# Editing a minibinder against a PemK/MazF family toxin

The target, a type II toxin-antitoxin system PemK/MazF family toxin from Actinomycetota: MGRSQPVHGGGRTRCTPSARRRGTISGTRSVVARGEVWWSESPDWGRRPVLILTRDAVADRLSAVMSALITTVHRELPTEVPLDEDDGMPRPCVVNLDNVTSEPRIHLTERITRLGPERMQHVCRALAYATGC

The starting design, an 81-residue minibinder: GPGYVSEWPTPNGRPYEPPTAEQRAVLHAAERITLAIPDPDDREEALRLLLKIIKAFRDHPGDRELDLRVIREFRDFIASL

Predicted starting complex, target first:
Amino acid sequence: MGRSQPVHGGGRTRCTPSARRRGTISGTRSVVARGEVWWSESPDWGRRPVLILTRDAVADRLSAVMSALITTVHRELPTEVPLDEDDGMPRPCVVNLDNVTSEPRIHLTERITRLGPERMQHVCRALAYATGC
Amino acid sequence: GPGYVSEWPTPNGRPYEPPTAEQRAVLHAAERITLAIPDPDDREEALRLLLKIIKAFRDHPGDRELDLRVIREFRDFIASL
């Protein structure tokens, strides 16, 4: 919650100046959510999509969140979840649950999509497989 | 991996170019400063300005005037705290 303006039922006749910056600057909100796919941009690693795994209750409070890397190479492993344009991705790709990292939130620059419940159920199964659960 | 080839589209359609050592130092410093801001509203504004730096380096390589402007905006905001 940034600065909120009081609502004056016409008492002041003044409106706040246009805040186009807030309305048009996507990807800078501090809110990430489980199941969202974001661009992660790092000066050390470049620009890659990641899937947010951290539960929503804490995702906005942590400086880094648990994430799975998304790649374009599909090895047909039980730890991989295929995604495509119907999921909102810019090309066919896979979530790789063998590659889970702590992703600093400051690297998450722009949201790509949010996966539906069927995909997230597959992600949970792949993660259980990857961790031996 | 081997051979650094971007597999993903970029917003401006150009091949991804990694930041220079100088740009990397700026980004690391700005990240550290941003994360150290205790007030969450100020930290959000610093993050917004840092995103402008990232986009300037990524989308307009070689535009030194833009680089200096976005770095100055970040620096001026930090100085105002």

The site includes target strand residues W39, E41, R47 and I70, loop residues P43, D44, P90 and T109, and a helical stretch from R105 to H107. The binder meets it with an N-terminal loop, whose W8 lies against target W39, P49, I70 and their neighbours, and with its first two helices.

All structures and binding outcomes here are computational estimates, and none has been measured. Each new design is made from, and compared with, the best so far, called the working design.

## 1. Position 51

What does L to K at position 51, in the binder's second helix, do?

Result: Predicted affinity rises, and K51 enters the working design. The leucine rests against target T109. Lysine keeps that contact and adds a hydrogen bond to the backbone of target L108, so a long chain with a polar tip seems to suit this spot. The pose also shifts, which may contribute: binder E44 gains a salt bridge with target R105 and binder I54 reaches target E41, while binder E7 leaves target T72.

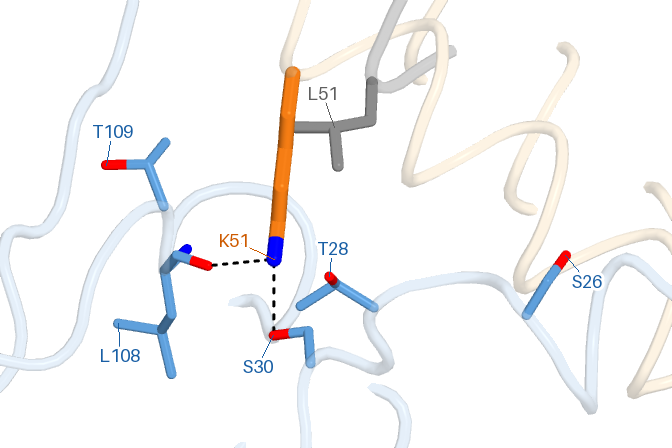
L to K at position 51 near target S30, L108 and T109, with the old side chain gray, the new one orange and target residues blue. Dashes in these pictures mark polar contacts in a single prediction; only those that persist from model to model count as bonds in the text.

## 2. Position 31

How does E to A at position 31, in the first helix, fare?

Result: It comes out behind in the prediction, and E31 stays. The glutamate lies against target I106 and hydrogen-bonds to target H107. Alanine cannot make that side-chain bond, but the model places this design with too little confidence to say what its contacts become.

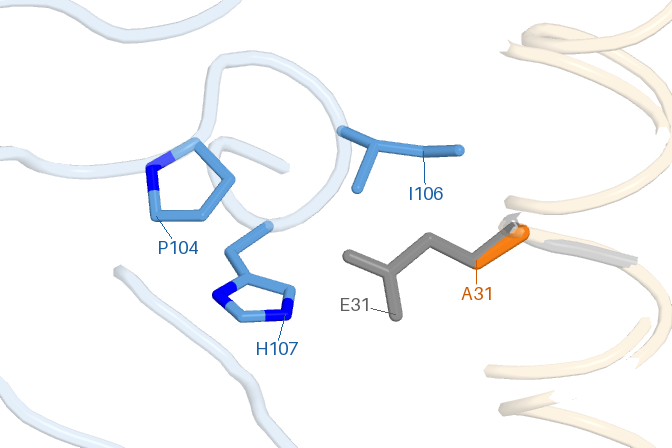
E to A at position 31, with target P104, I106 and H107.

## 3. Position 42

What follows from D to Y at position 42, in the second helix?

Result: Predicted affinity is essentially unchanged, and the working design keeps D42. Neither side chain makes a lasting contact with the target, so the aromatic ring apparently finds nothing to hold.

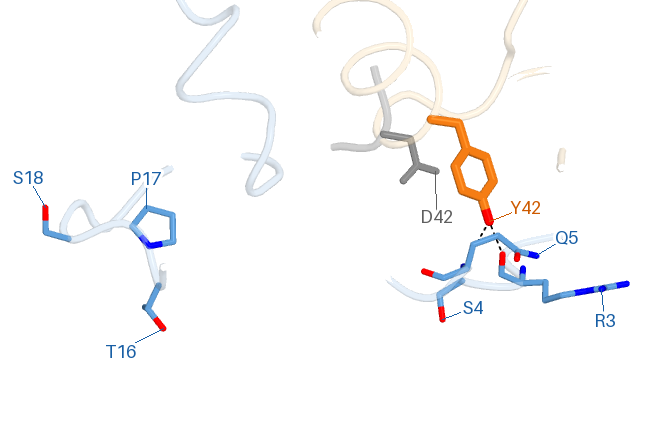
D to Y at position 42, with target R3, S4, Q5 and T16 to S18.

## 4. Positions 7, 51 and 64

What happens with E to D at position 7, K to R at position 51 and R to V at position 64 together?

Result: The predicted effect is negative, and all three are dropped. In the binder's loop, E7 only grazes target R91, whereas D7 makes a backbone hydrogen bond to it and both touches and hydrogen-bonds to target T72. Binder R51 keeps the bond to the target L108 backbone and adds one to target S30, but loses the packing on target T109. Position 64, in the third helix, has no steady contact either way. Extra hydrogen bonds do not ensure a gain, and no single edit can be blamed.

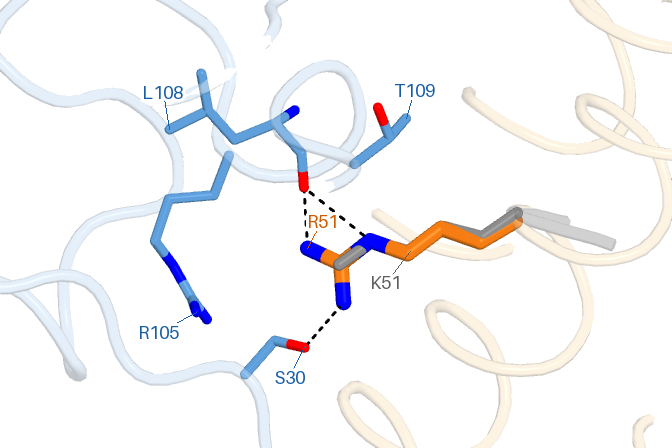
K to R at position 51, with target S30, R105, L108 and T109.

## 5. Position 47

What about L to S at position 47, in the second helix?

Result: The edit is predicted to stabilize the complex and is carried forward. The leucine packs against target I106, which the small, polar serine only brushes. Binder L50 also loses I106, but binder K51 now lies against it, and binder E44 reaches target R29. Less bulk may let these neighbours settle closer, since the serine's own contact does not explain the gain.

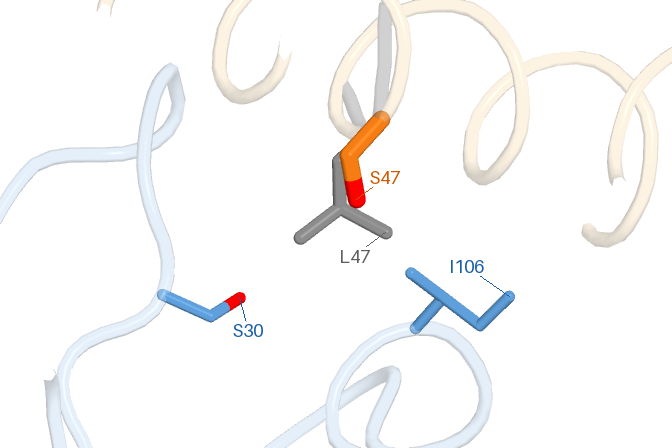
L to S at position 47, with target S30 and I106.

## 6. Position 11

What does P to L at position 11, in the N-terminal loop, bring?

Result: Predicted affinity falls, so P11 is kept. Proline sits against target R47, while leucine makes only glancing contact with target R47 and E110. Binder W8 picks up target M89, but that is not enough. Proline's rigid ring may help shape the loop.

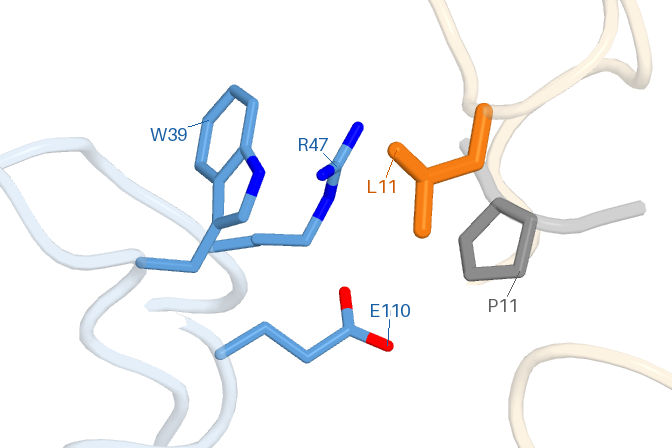
P to L at position 11, with target W39, R47 and E110.

## 7. Position 16

How does the same loop respond to Y to W at position 16?

Result: Predicted affinity decreases, and Y16 remains. Tyrosine covers target G46 and R47, but tryptophan keeps only G46. Binder R24 and H28 also stop packing on target P43, although R24 gains a hydrogen bond to its backbone. The larger ring seems to fit less well and disturb the neighbouring helix.

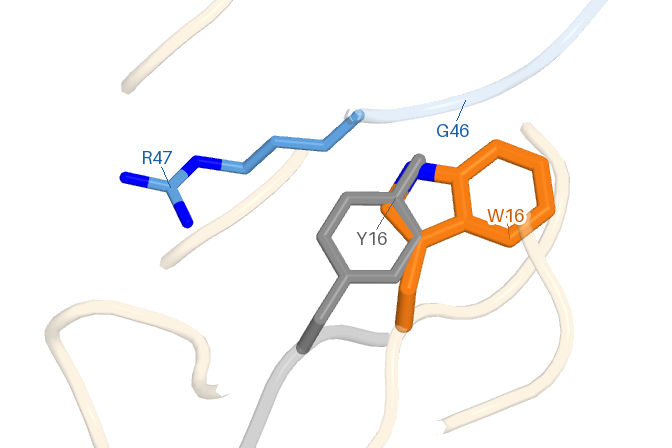
Y to W at position 16, with target G46 and R47.

## 8. Positions 7, 50 and 54

What comes of combining E to D at position 7, L to V at position 50 and I to F at position 54?

Result: This design comes out ahead in the prediction and becomes the working design. Binder D7 makes the same backbone hydrogen bond to target R91 that E7 now does. In the second helix, V50 packs on target I106, where L50 has no steady contact. F54 keeps the isoleucine's contact with target E41 and trades target T109 for P43, a proline being a natural partner for an aromatic ring.

The pose shifts too. Binder T34 and S47 settle on target I106, while binder P11, Y16 and H28 lose packing on target R47, G46 and P43, respectively. The credit belongs to the edits as a group.

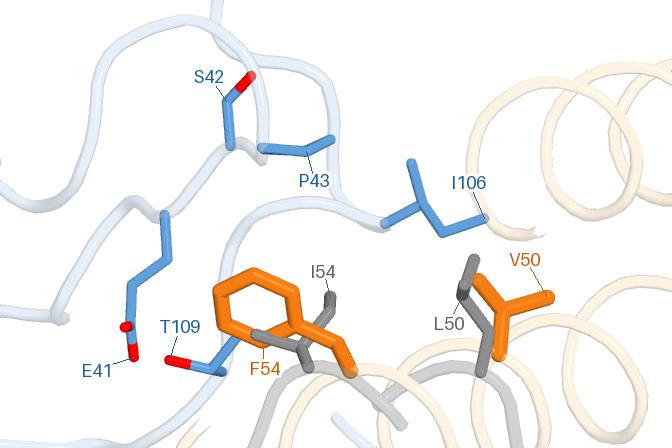
I to F at position 54 and L to V at position 50, with target E41, S42, P43, I106 and T109.

## 9. Position 44

What is the effect of E to D at position 44, in the second helix?

Result: It is predicted to destabilize the complex, and binder E44 is retained. Glutamate lies along target R29 and forms a salt bridge with target R105. The shorter aspartate keeps both contacts and adds a salt bridge with R29, so the contacts do not account for the loss. Aspartate's weaker preference for helices is one possible reason.

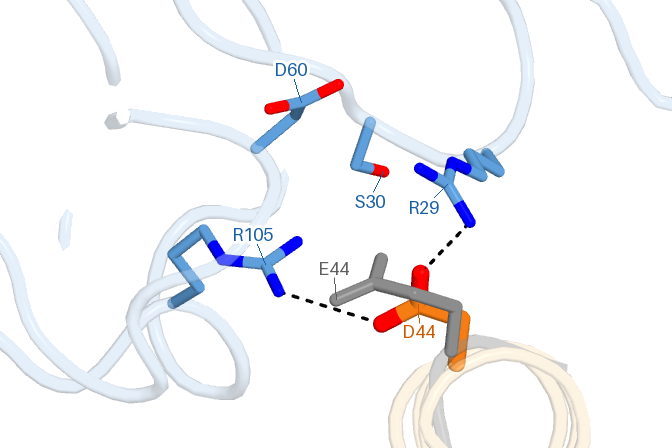
E to D at position 44, with target R29, S30, D60 and R105.

## 10. Position 28

Where does H to N at position 28, in the first helix, lead?

Result: Predicted affinity falls sharply, and H28 stays. Histidine hydrogen-bonds to target D44, whereas asparagine scarcely reaches target P43 or D44. Asparagine can donate hydrogen bonds too, but probably lacks the reach or geometry here. Added packing by binder P11, Y16 and E31 does not compensate.

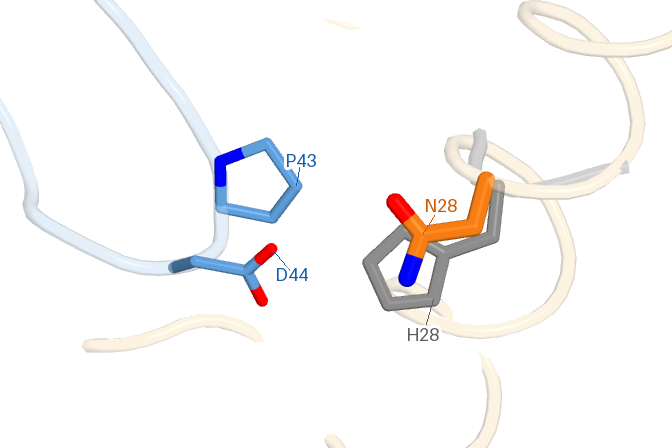
H to N at position 28, with target P43 and D44.

## 11. Position 31

What does E to G at position 31 do?

Result: The predicted effect is strongly negative, and the edit is discarded. Glycine loses the hydrogen bond to target H107 and nearly all contact with target I106. Binder F54 also leaves target P43, though binder P11 and Y16 regain target R47 and G46. Both the missing side chain and glycine's tendency to loosen helices could matter.

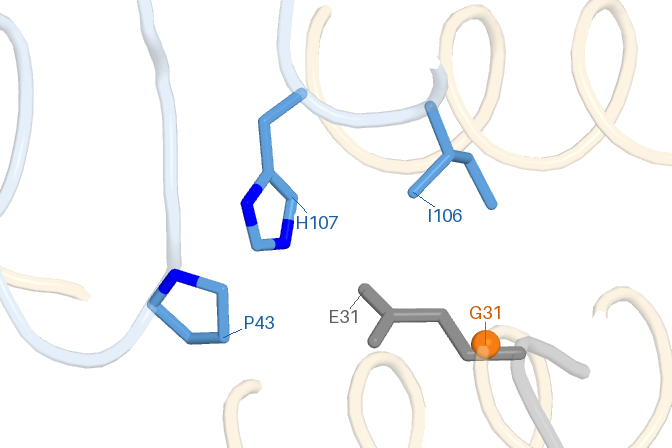
E to G at position 31, with target P43, I106 and H107.

## 12. Position 31

And E to A at position 31, this time in the current working design?

Result: It comes out far behind in the prediction, so E31 is kept. Alanine likewise only skims target I106 and has no bond to target H107. Binder P11 regains target R47, and binder Y16 moves from R47 to target G46. Since alanine favors helices, the loss shared with glycine points to the glutamate side chain itself.

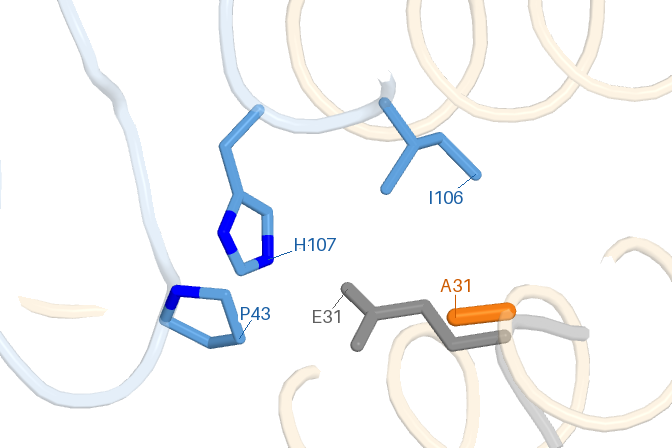
E to A at position 31, with target P43, I106 and H107.

## 13. Position 48

How does R to Q at position 48, in the second helix, turn out?

Result: Predicted affinity decreases, and R48 remains. Arginine only brushes target T28, while the neutral glutamine packs on target R29, and binder P11 regains target R47. These added contacts leave the decline unexplained.

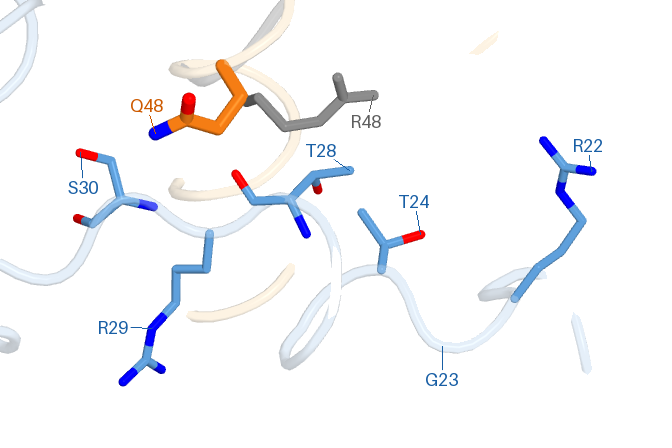
R to Q at position 48, with target R22 to T24 and T28 to S30.

## 14. Position 24

What follows from R to E at position 24, in the first helix?

Result: The edit is predicted to destabilize the complex greatly and is not kept. Both side chains lie against target P43, but glutamate puts a negative charge near target D44. Repulsion is the likely cause, and binder P11's return to target R47 does not offset it.

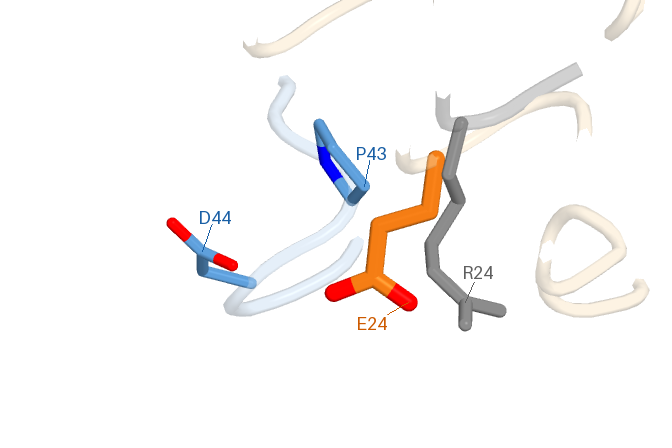
R to E at position 24, with target P43 and D44.

## 15. Position 54

What happens with F to H at position 54?

Result: The predicted effect is negative, and F54 stays. Histidine keeps the contacts with target E41 and P43 and adds target S42, while binder P11, Y16 and H28 regain packing. The contacts alone do not explain the loss, but a more polar ring may cost more to bury here.

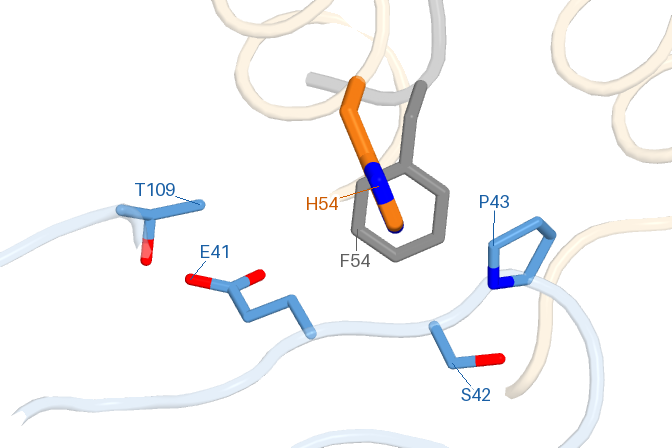
F to H at position 54, with target E41, S42, P43 and T109.

## 16. Position 45

What does E to K at position 45, in the second helix, do?

Result: Predicted affinity falls, and E45 is retained. Neither residue holds a steady contact with the target. Binder R48 gains a hydrogen bond to the target T28 backbone, while binder F54 loses target P43. The charge reversal probably acts indirectly.

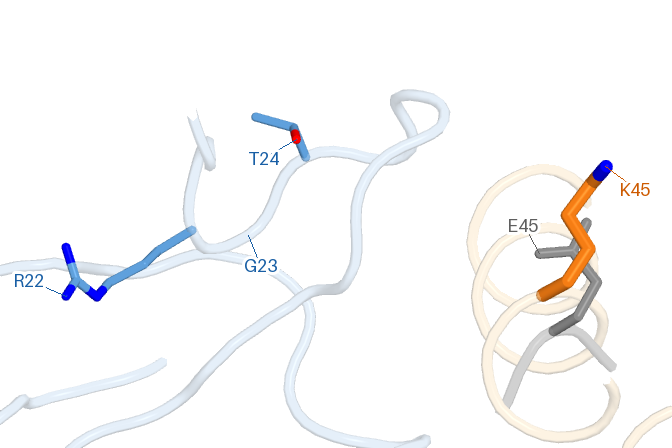
E to K at position 45, with target R22, G23 and T24.

## The final design

The best overall is design 8, which differs from the start by carrying D7, S47, V50, K51 and F54. It comes out far ahead of the starting design in the prediction, with a confidently modelled interface.

Its sequence: GPGYVSDWPTPNGRPYEPPTAEQRAVLHAAERITLAIPDPDDREEASRLVKKIFKAFRDHPGDRELDLRVIREFRDFIASL

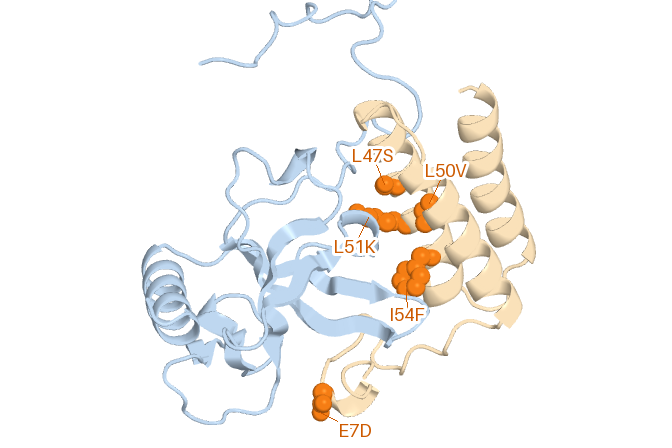
The whole final complex, with the target pale blue, the binder pale orange and side chains that differ from the start as orange spheres.

## What this target wants

In the binder's loop, the predictions favor proline over leucine at 11 and tyrosine over tryptophan at 16. Binder W8 stays nestled among target W39, P49, I70 and P90, though no edit tests it.

The largest predicted losses lie along the first helix. The predictions favor glutamate at 31, reaching target I106 and H107, histidine at 28, bonding to target D44, and arginine over glutamate at 24, beside that same acid.

On the second helix, they favor lysine over leucine at 51 for the target backbone around L108, a small serine at 47 by target I106, and a nonpolar ring at 54 against target E41 and P43. Valine at 50 and aspartate at 7 have support only as part of a group. Glutamate is preferred to aspartate at 44, facing target R29 and R105, and E45 and R48 are best left as they are despite little direct contact.

The predictions argue against shortening binder residues 28 or 31, placing an acid at 24, and assuming that more contacts make a better design.